Binder replacements against a bacterial RimJ/RimL acetyltransferase

The target is a bacterial protein N-acetyltransferase of the RimJ/RimL family.

Target sequence: MTRTARLQLRPVASGDAACVFAIYGDPATNTFNPAGPLPDQATADHVLETWLACWRNHGFGPWAVSTNDEPAHVIGFGGLSHYDYGGVNRINLGYRFAVEAWGRGYATEVARAALENAFGALRLDDVYALVRPDHAASIRVLEKVGMRRFGTLDDAPPLAESLVFVAARAAFHPGSTSLRTAS

Starting binder sequence: MTRKERDDAAFEAMAYEIARRMRRNGNTVELRIDESDGLVYYNHYFRYPGQRRERRLTIFRDAA

Predicted structure:
Amino acid sequence: MTRTARLQLRPVASGDAACVFAIYGDPATNTFNPAGPLPDQATADHVLETWLACWRNHGFGPWAVSTNDEPAHVIGFGGLSHYDYGGVNRINLGYRFAVEAWGRGYATEVARAALENAFGALRLDDVYALVRPDHAASIRVLEKVGMRRFGTLDDAPPLAESLVFVAARAAFHPGSTSLRTAS
Amino acid sequence: MTRKERDDAAFEAMAYEIARRMRRNGNTVELRIDESDGLVYYNHYFRYPGQRRERRLTIFRDAA
């Protein structure tokens, strides 16, 4: 169990399957996802199984996210995973929240906690993220937590290439917010 | 060697290492390096095993 100022972050569990479908199957949370919403509960069950395997195999993985006020009510998922970046495996940061949880800075809290965990307890060297070039809200989250533009990846042809962001342990400064212009 | 020069060399070594890992994983890959608009681009044109579609992974750094 990891806690932030407002959130509880726990490893996903087998009981989360209905919440995975409720959130990842919602068309509203898939506006920027080329693959679209999960079509059914069975697909969500499979997704959850891959997240459970990530935890079993690596000792880190996606969290189930709830508020401190309502710890039993899962509002989103997010954290670290393994992901293929053009034929090369990397540690990936991702998150997704139910629509009712949007606009409250929760993605930023989860992303910051994930980076602190990656560079602290896990001692990973770097963390990557992929984001659609038109997903301004997600880009702002990555920038706020100190990730920087690293490149692009043709991950969803024929659509425009995704932006690749990176955070490295050597440059990571946990704690207070710092606003910087890119140079 | 300055810090910038060391950092640039390390970045380029990483770009070549990415290409080596891609090849080790069975991909076809060509790395092309370009400099434009104050940036140095490392373009990995690659294909997954058995696929005809060429894809691109680009990483970049400041030139100066």
């Amino acid at each position: 169990m990891t806690r932030t100022a407002r959130l509880q972050l726990r490893p996903v569990a087998s009981g989360d399957a209905a919440c995975v479908f409720a959130i990842y199957g919602d068309p509203a949370t898939n506006t920027f996802n080329p693959a679209g919403p999960l079509p059914d509960q069975a697909t969500a069950d499979h997704v959850l199984e891959t997240w459970l395997a990530c935890w079993r195999n690596h000792g880190f993985g996606p969290w189930a996210v709830s508020t401190n006020d309502e710890p039993a009510h899962v509002i989103g998922f997010g954290g670290l995973s393994h992901y293929d970046y053009g034929g090369v495996n990397r540690i990936n940061l991702g998150y997704r929240f139910a629509v009712e949880a949007w606009g409250r800075g929760y993605a930023t809290e989860v992303a910051r906690a994930a980076l602190e965990n990656a560079f602290g307890a896990l001692r990973l060297d770097d963390v990557y993220a992929l984001v659609r070039p038109d997903h301004a809200a997600s880009i702002r989250v990555l920038e706020k937590v100190g990730m920087r533009r690293f490149g692009t990846l043709d991950d969803a042809p024929p659509l425009a290439e995704s932006l690749v962001f990176v955070a490295a342990r050597a440059a990571f400064h946990p704690g207070s917010t710092s606003l910087r212009t890119a140079s | 060697m300055t810090r910038k020069e060391r950092d640039d060399a390390a970045f380029e070594a990483m770009a070549y290492e990415i290409a080596r890992r891609m090849r080790r994983n069975g991909n076809t890959v060509e790395l092309r390096i370009d400099e434009s608009d104050g940036l140095v681009y490392y373009n990995h044109y690659f294909r997954y095993p058995g696929q005809r579609r060429e894809r691109r992974l680009t990483i970049f750094r400041d030139a100066a």

All structures and outcomes here are computed predictions, untested by experiment.

Q: Round 1 gives the starting binder p.Arg55Tyr and p.Leu57Thr in its third strand, plus p.Asp62His in a loop. What happens?

A: The set is predicted to impair binding greatly, and the starting design remains the running best. Binder Arg55 normally hydrogen-bonds to the backbone of target Asp154 and lies against target Pro157, while binder Leu57 meets target Leu153. The variant cannot be placed reliably, so its contacts are unknown. Binder Asp62 has no lasting contact to lose, making the strand replacements the likelier causes.

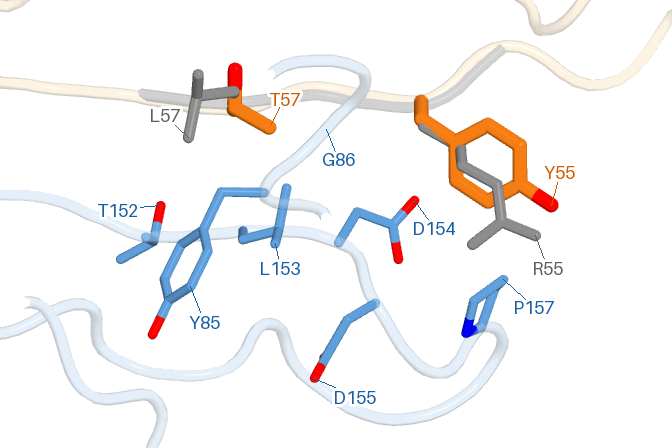
Binder p.Arg55Tyr and p.Leu57Thr are overlaid on the earlier pose, with old side chains gray, new ones orange and target residues, including Leu153, Asp154 and Pro157, blue. In every panel, a dashed line is a polar contact in that particular model; the discussion ignores those that don't recur across predictions.

Q: How do the loop replacements p.Asn27His and p.Arg53Lys fare in round 2?

A: They yield a poorer predicted binder and are dropped. Binder His27 rests against target Gly87, which the asparagine only grazes, and binder Lys53 keeps both the arginine's positive charge and its contact with target Pro157. These contacts do not explain the decline.

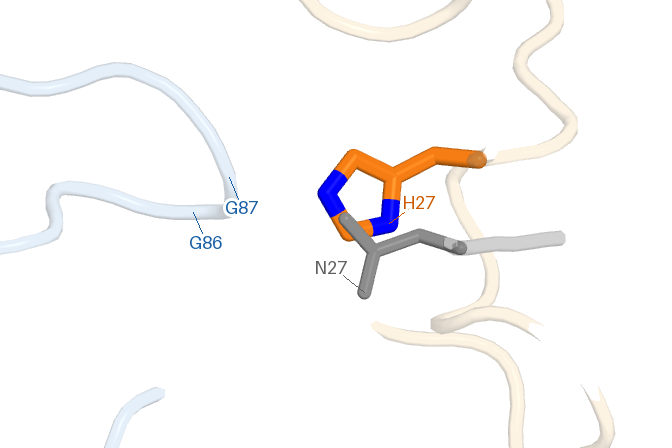
Binder p.Asn27His is shown with target Gly86 and Gly87.

Q: Round 3 puts p.Arg55Asn and p.Phe60Met into the third strand. What is the effect?

A: Together they are expected to reduce affinity sharply, and neither is kept. In the running best, binder Phe60 lies along target Arg149, Phe150 and Gly151, sharing a backbone hydrogen bond with Phe150. The variant's position is uncertain. Asparagine may be too short to reproduce binder Arg55's contacts with target Asp154 and Pro157, but either replacement could contribute.

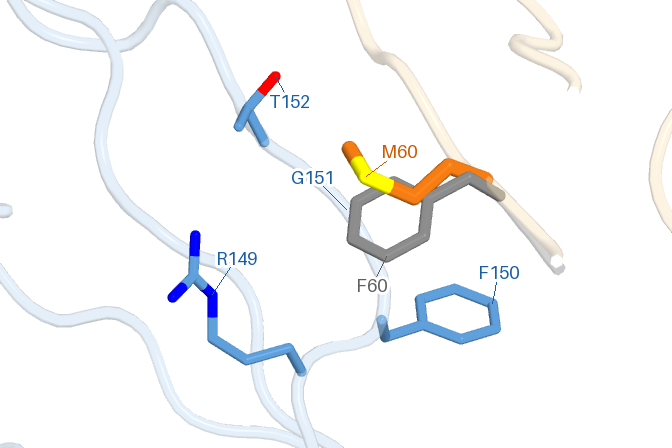
Binder p.Phe60Met appears beside target Arg149 through Thr152.

Q: What follows from p.Arg56Tyr and p.Phe60Tyr, on the same strand, in round 4?

A: The pair is predicted to impair binding and is set aside. Binder Tyr56 keeps the backbone bond to target Asp154 but, being uncharged, loses the arginine's salt bridge to target Glu161. Binder Tyr60 retains only the contact with target Gly151. Elsewhere, binder Arg55 lets go of target Asp154, while binder Tyr48 settles against target Asp84. The lost polar interactions may outweigh that gain.

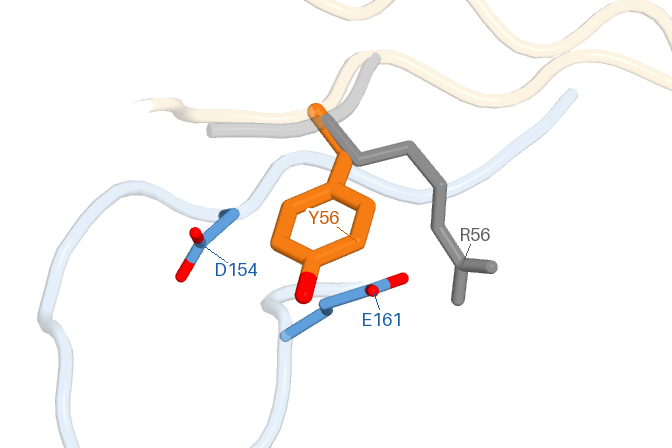
Binder p.Arg56Tyr is drawn with target Asp154 and Glu161.

Q: Round 5 combines p.Phe46Leu in the second strand with p.Glu54Gln in a loop. How does it compare?

A: This is a far poorer predicted binder, so the running best stands. The ring of binder Phe46 contacts target Gly86 and Leu153, whereas binder Glu54 only brushes target Asp154. No dependable complex emerges for the variant. Leucine, though hydrophobic, may be too small to span those two stretches of the target.

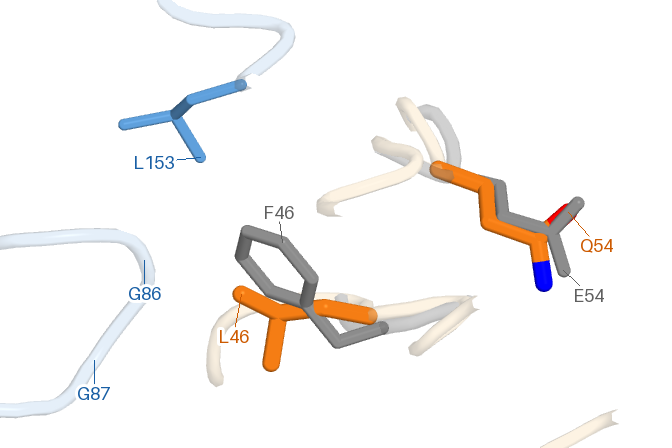
Binder p.Phe46Leu and p.Glu54Gln are overlaid on the earlier pose near target Gly86, Gly87 and Leu153.

Q: In round 6, p.Arg56Tyr comes with p.Met22His in the first helix. What results?

A: The combination is expected to reduce affinity greatly and is discarded. It removes binder Met22, a flexible nonpolar neighbour of target Gly86, along with the charge that pairs binder Arg56 with target Glu161. Both losses could matter, but the variant's placement is too uncertain to show what the new rings do.

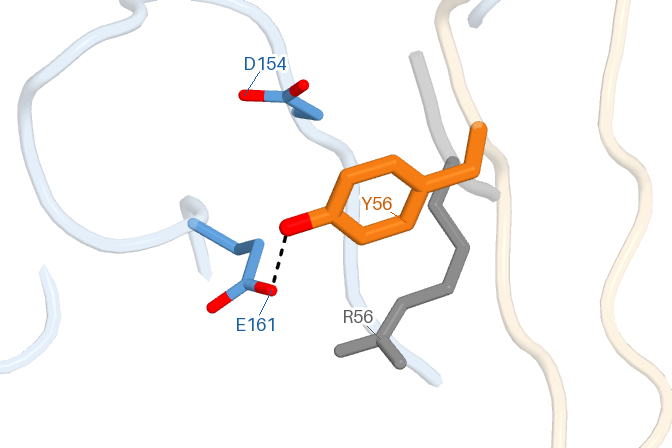
Target Asp154 and Glu161 accompany binder p.Arg56Tyr.

Q: Round 7 introduces p.Arg56Lys, p.Phe60Leu and p.Asp62Asn. Where does that leave the design?

A: Predicted binding is essentially unchanged, and the starting design stays. Binder Lys56, still positive, preserves the salt bridge to target Glu161 and the backbone bond to target Asp154. Binder Leu60 covers less of the target than phenylalanine but keeps the backbone bond to target Phe150, while binder Phe11 loses touch with that residue. Binder position 62 remains unengaged. A ring at position 60 appears dispensable.

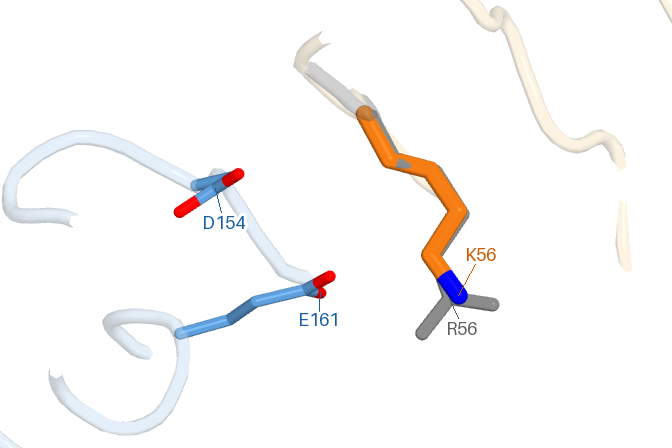
Binder p.Arg56Lys is shown with target Asp154 and Glu161.

Q: What do p.Glu54Phe and p.Phe60Tyr do in round 8?

A: They are predicted to improve binding, and both enter the running best. The contacts offer little explanation. Binder Phe54, like the glutamate, only skims target Asp154, binder Tyr60 keeps just target Gly151 as a partner, and binder Phe11 parts from target Phe150. Removing a negative charge near target Asp154 might help.

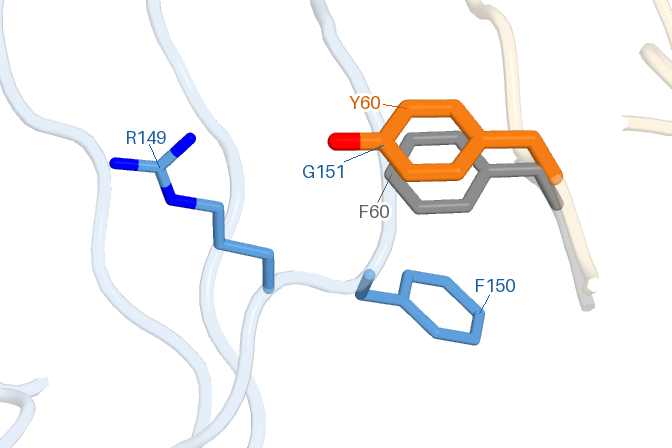
Binder p.Phe60Tyr appears with target Arg149, Phe150 and Gly151.

Q: Round 9 applies p.Glu12Asp, in the first helix, and p.Tyr60Phe to this new running best. What happens?

A: The result is a poorer predicted binder and is not carried forward. Binder Phe60 regains its contacts with target Arg149 and Phe150, including the backbone bond, and binder Met22 meets target Gly86. Neither acid at binder position 12 engages the target. The contacts leave the decline unexplained, although aspartate generally suits a helix less well than glutamate.

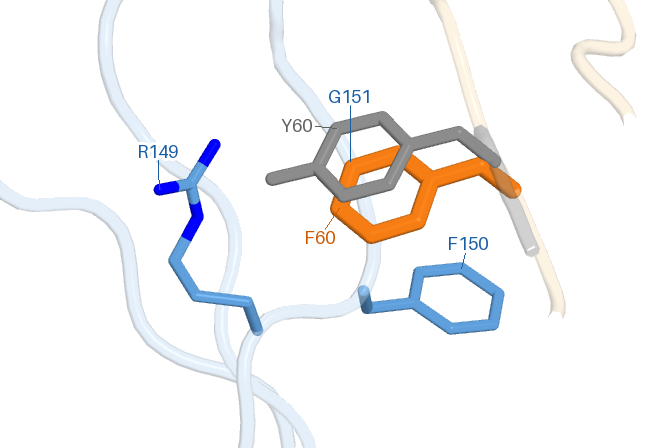
Binder p.Tyr60Phe is drawn beside target Arg149, Phe150 and Gly151.

Q: How does p.Tyr60Phe fare in round 10, alongside p.Leu39Arg in the second strand and p.Ala64Arg at the binder's end?

A: Expected affinity stays about level, so the round 8 design is retained. Neither arginine finds a stable partner on the target, and nor do the residues they replace. Binder Phe60 again recovers target Arg149 and Phe150, a reminder that broader contact need not raise predicted affinity.

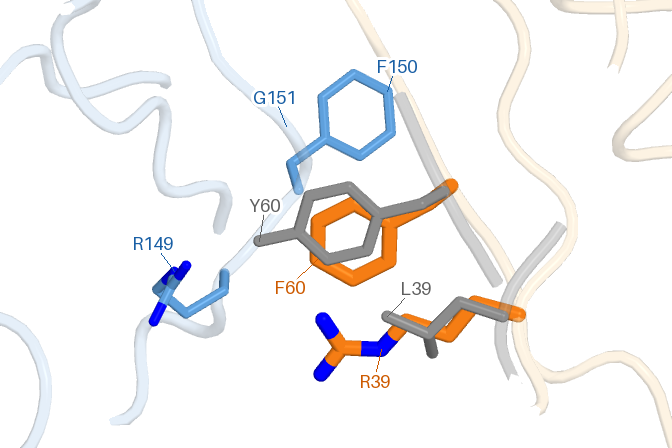
Binder p.Tyr60Phe and p.Leu39Arg are shown with target Arg149, Phe150 and Gly151.

Q: Round 11 brings p.Arg21Glu in the first helix, p.His44Tyr in the second strand and p.Tyr60Phe. What is the outcome?

A: The trio is expected to enhance affinity and joins the running best. Binder Arg21 lies against target Val88 with its positive charge close to target Arg90. Glu21 keeps the Val88 contact and turns that like-charge encounter into a salt bridge, a plausible source of the gain, though not tested alone. Binder position 44 stays out of steady contact, and binder Phe60 recovers its earlier partners.

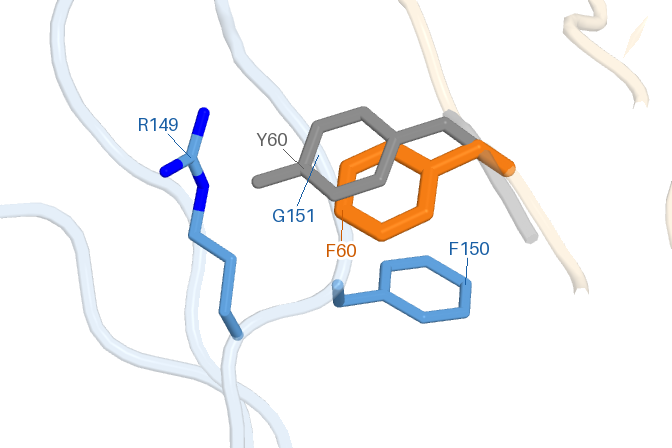
Target Arg149, Phe150 and Gly151 accompany binder p.Tyr60Phe.

Q: What comes of p.Glu21Ala, p.Met22Ala and p.Arg56Lys in round 12?

A: They are predicted to impair binding and are left behind. Binder Ala21 cannot pair with target Arg90 and scarcely reaches target Val88, and this time binder Lys56 misses target Glu161. Binder Ala22 sits against target Gly87, which the methionine only brushes, and binder Arg55 and Leu57 gain contacts with target Asp154 and Gly86, respectively. These apparently fail to offset the lost salt bridges.

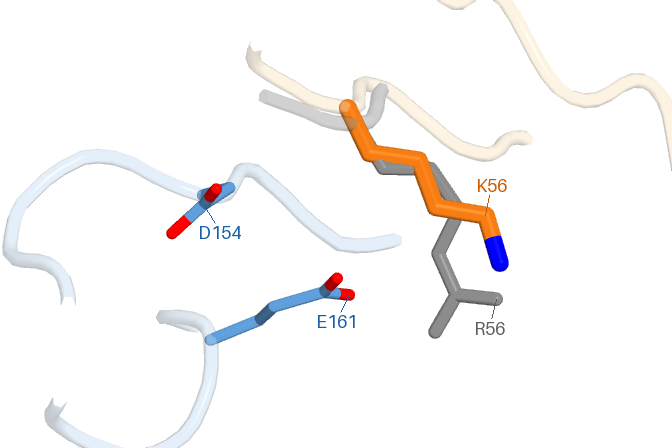
Binder p.Arg56Lys appears beside target Asp154 and Glu161.

Q: Round 13 makes the replacements p.Phe54Gln and p.Phe60Asp. How does the design respond?

A: It is a better predicted binder and becomes the running best. Binder Gln54 remains at the fringe of target Asp154. Binder Asp60 gives up the ring's contacts but holds the backbone bond to target Phe150. Meanwhile binder Arg55 regains its hydrogen bond to target Asp154, and binder Ala63 meets target Arg149. The strand may sit more favorably, but neither replacement can be credited alone.

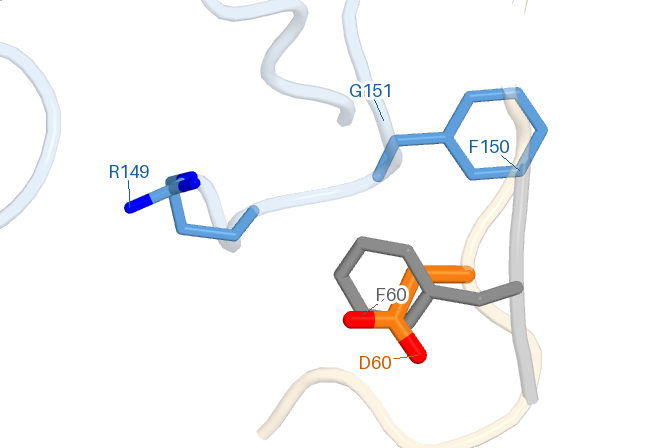
Binder p.Phe60Asp is drawn with target Arg149, Phe150 and Gly151.

Q: In round 14, p.Tyr48Glu alters a loop and p.Thr58Ile the third strand. What follows?

A: The pair is expected to reduce affinity steeply and is rejected. Binder Tyr48 hydrogen-bonds to target Asp84 and leans on target Gly86, whereas Glu48 sets a negative charge beside that aspartate. Binder Ile58 preserves the backbone bond to target Thr152, so repulsion at position 48 is the likelier cause. Binder Asn27, Phe46 and Arg55 also lose contacts.

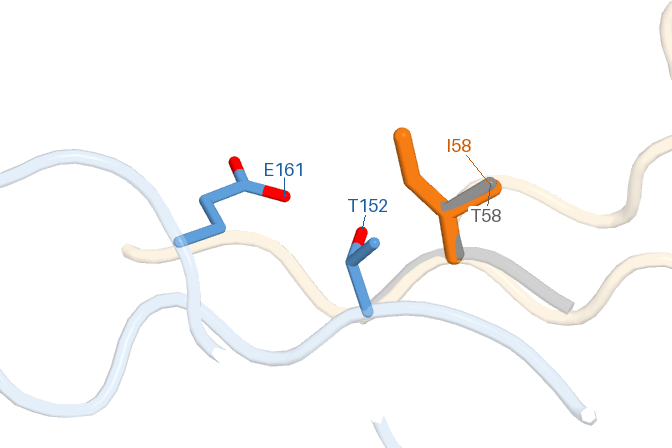
Binder p.Thr58Ile is shown with target Thr152 and Glu161.

Q: Round 15 joins p.Asn25Tyr, in the first helix, with p.Phe46Glu and p.Arg55Gln. What is the effect?

A: This variant is a much poorer predicted binder and is not adopted. Binder Glu46 abandons target Gly86 and Leu153, probably because a charge suits that nonpolar patch badly. Binder Tyr25 trades a hydrogen bond to the backbone of target Gly87 for contact with target Val88 and Asn89. Binder Gln55 still bonds to target Asp154 but touches Leu153 instead of Pro157. The whole binder shifts, separating its Phe11 and Met14 from target Phe150 and breaking its Tyr48 bond to target Asp84.

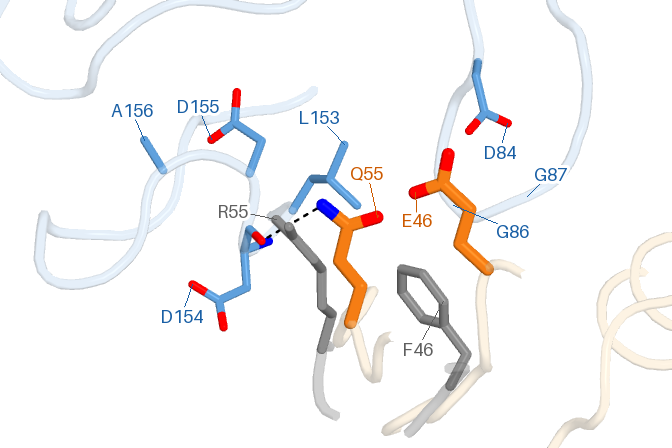
Binder p.Arg55Gln and p.Phe46Glu appear among target residues including Gly86, Leu153 and Asp154.

Q: How do p.Phe46Lys and p.Ala64Asp perform in round 16?

A: They are predicted to impair binding severely, leaving the running best unchanged. The variant has no trustworthy placement. Since binder Ala64 hardly reaches target Arg148, the more probable cause is exchanging the ring against target Gly86 and Leu153 for a charged chain.

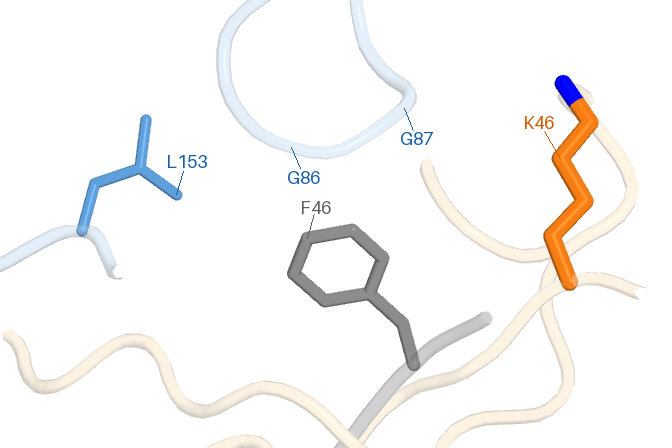
Binder p.Phe46Lys is overlaid on the earlier pose beside target Gly86, Gly87 and Leu153.

Q: Round 17 pairs p.Glu21Asn with p.Ala64Leu. What happens?

A: These replacements are expected to reduce affinity and are dropped. Neutral binder Asn21 loses target Val88 and the salt bridge to target Arg90, and only grazes target Gly87. Binder Leu64 and Ala63 now meet target Phe150, but binder Phe11 and Met14 leave it, and binder Asn27 loses its bond to target Gly87. As in round 12, the new contacts may not compensate for the missing charge pair.

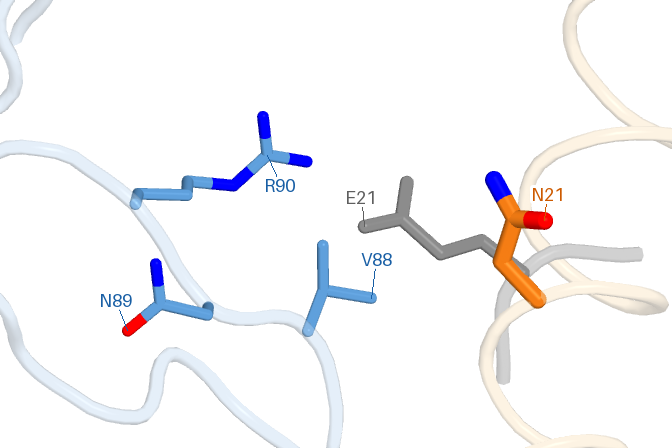
Binder p.Glu21Asn is drawn with target Val88, Asn89 and Arg90.

Q: What do p.Ile59Met, in the third strand, and p.Ala64Ser produce in round 18?

A: They give a poorer predicted binder, and the running best holds. Binder Met59 lies against target Phe150 as isoleucine does, and binder Ser64 is as marginal to target Arg148 as alanine. The contacts reveal no cause, though branched isoleucine generally favors a strand more than methionine does.

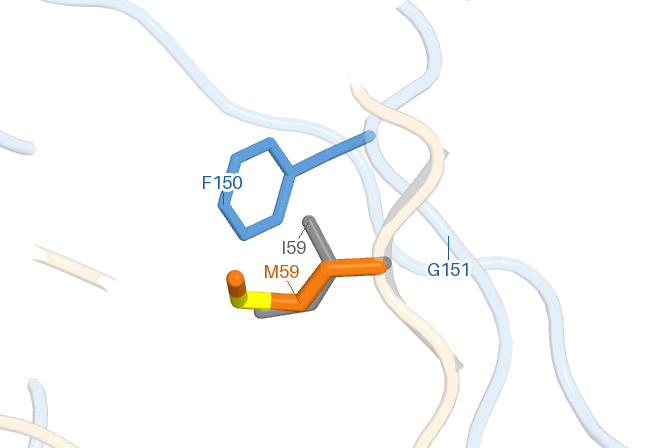
Binder p.Ile59Met is shown with target Phe150 and Gly151.

The overall best is the round 13 design, carrying p.Arg21Glu, p.His44Tyr, p.Glu54Gln and p.Phe60Asp. It is a far better predicted binder than the start, and its interface is modelled with confidence.

Final binder sequence: MTRKERDDAAFEAMAYEIAREMRRNGNTVELRIDESDGLVYYNYYFRYPGQRRQRRLTIDRDAA

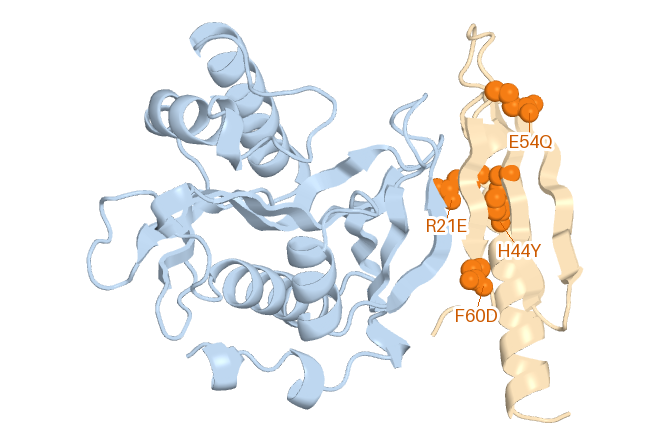
The whole final complex has the target in pale blue and the binder in pale orange, with side chains that differ from the start as orange spheres.

Because replacements always come in groups, preferences at single positions are inferences. The predictions favor a binder strand whose positions 56, 58 and 60 pair through the backbone with target Asp154, Thr152 and Phe150, with no ring required at 60. Nonpolar binder Phe11, Met14 and Ile59 cover target Phe150, binder Leu57 meets target Leu153, and aromatic binder Phe46 spans target Gly86 and Leu153.

Around this core, the predictions favor an acid at binder position 21 facing target Arg90, a positive side chain at 56 reaching target Glu161, and arginine at 55 along target Asp154 and Pro157. Binder Tyr48 supplies a hydrogen bond to target Asp84, and binder Asn25 and Asn27 bond to the backbone of target Gly87. The predictions disfavor smaller or charged residues at binder position 46, an acid at 48, replacing Arg55, and giving up either salt bridge.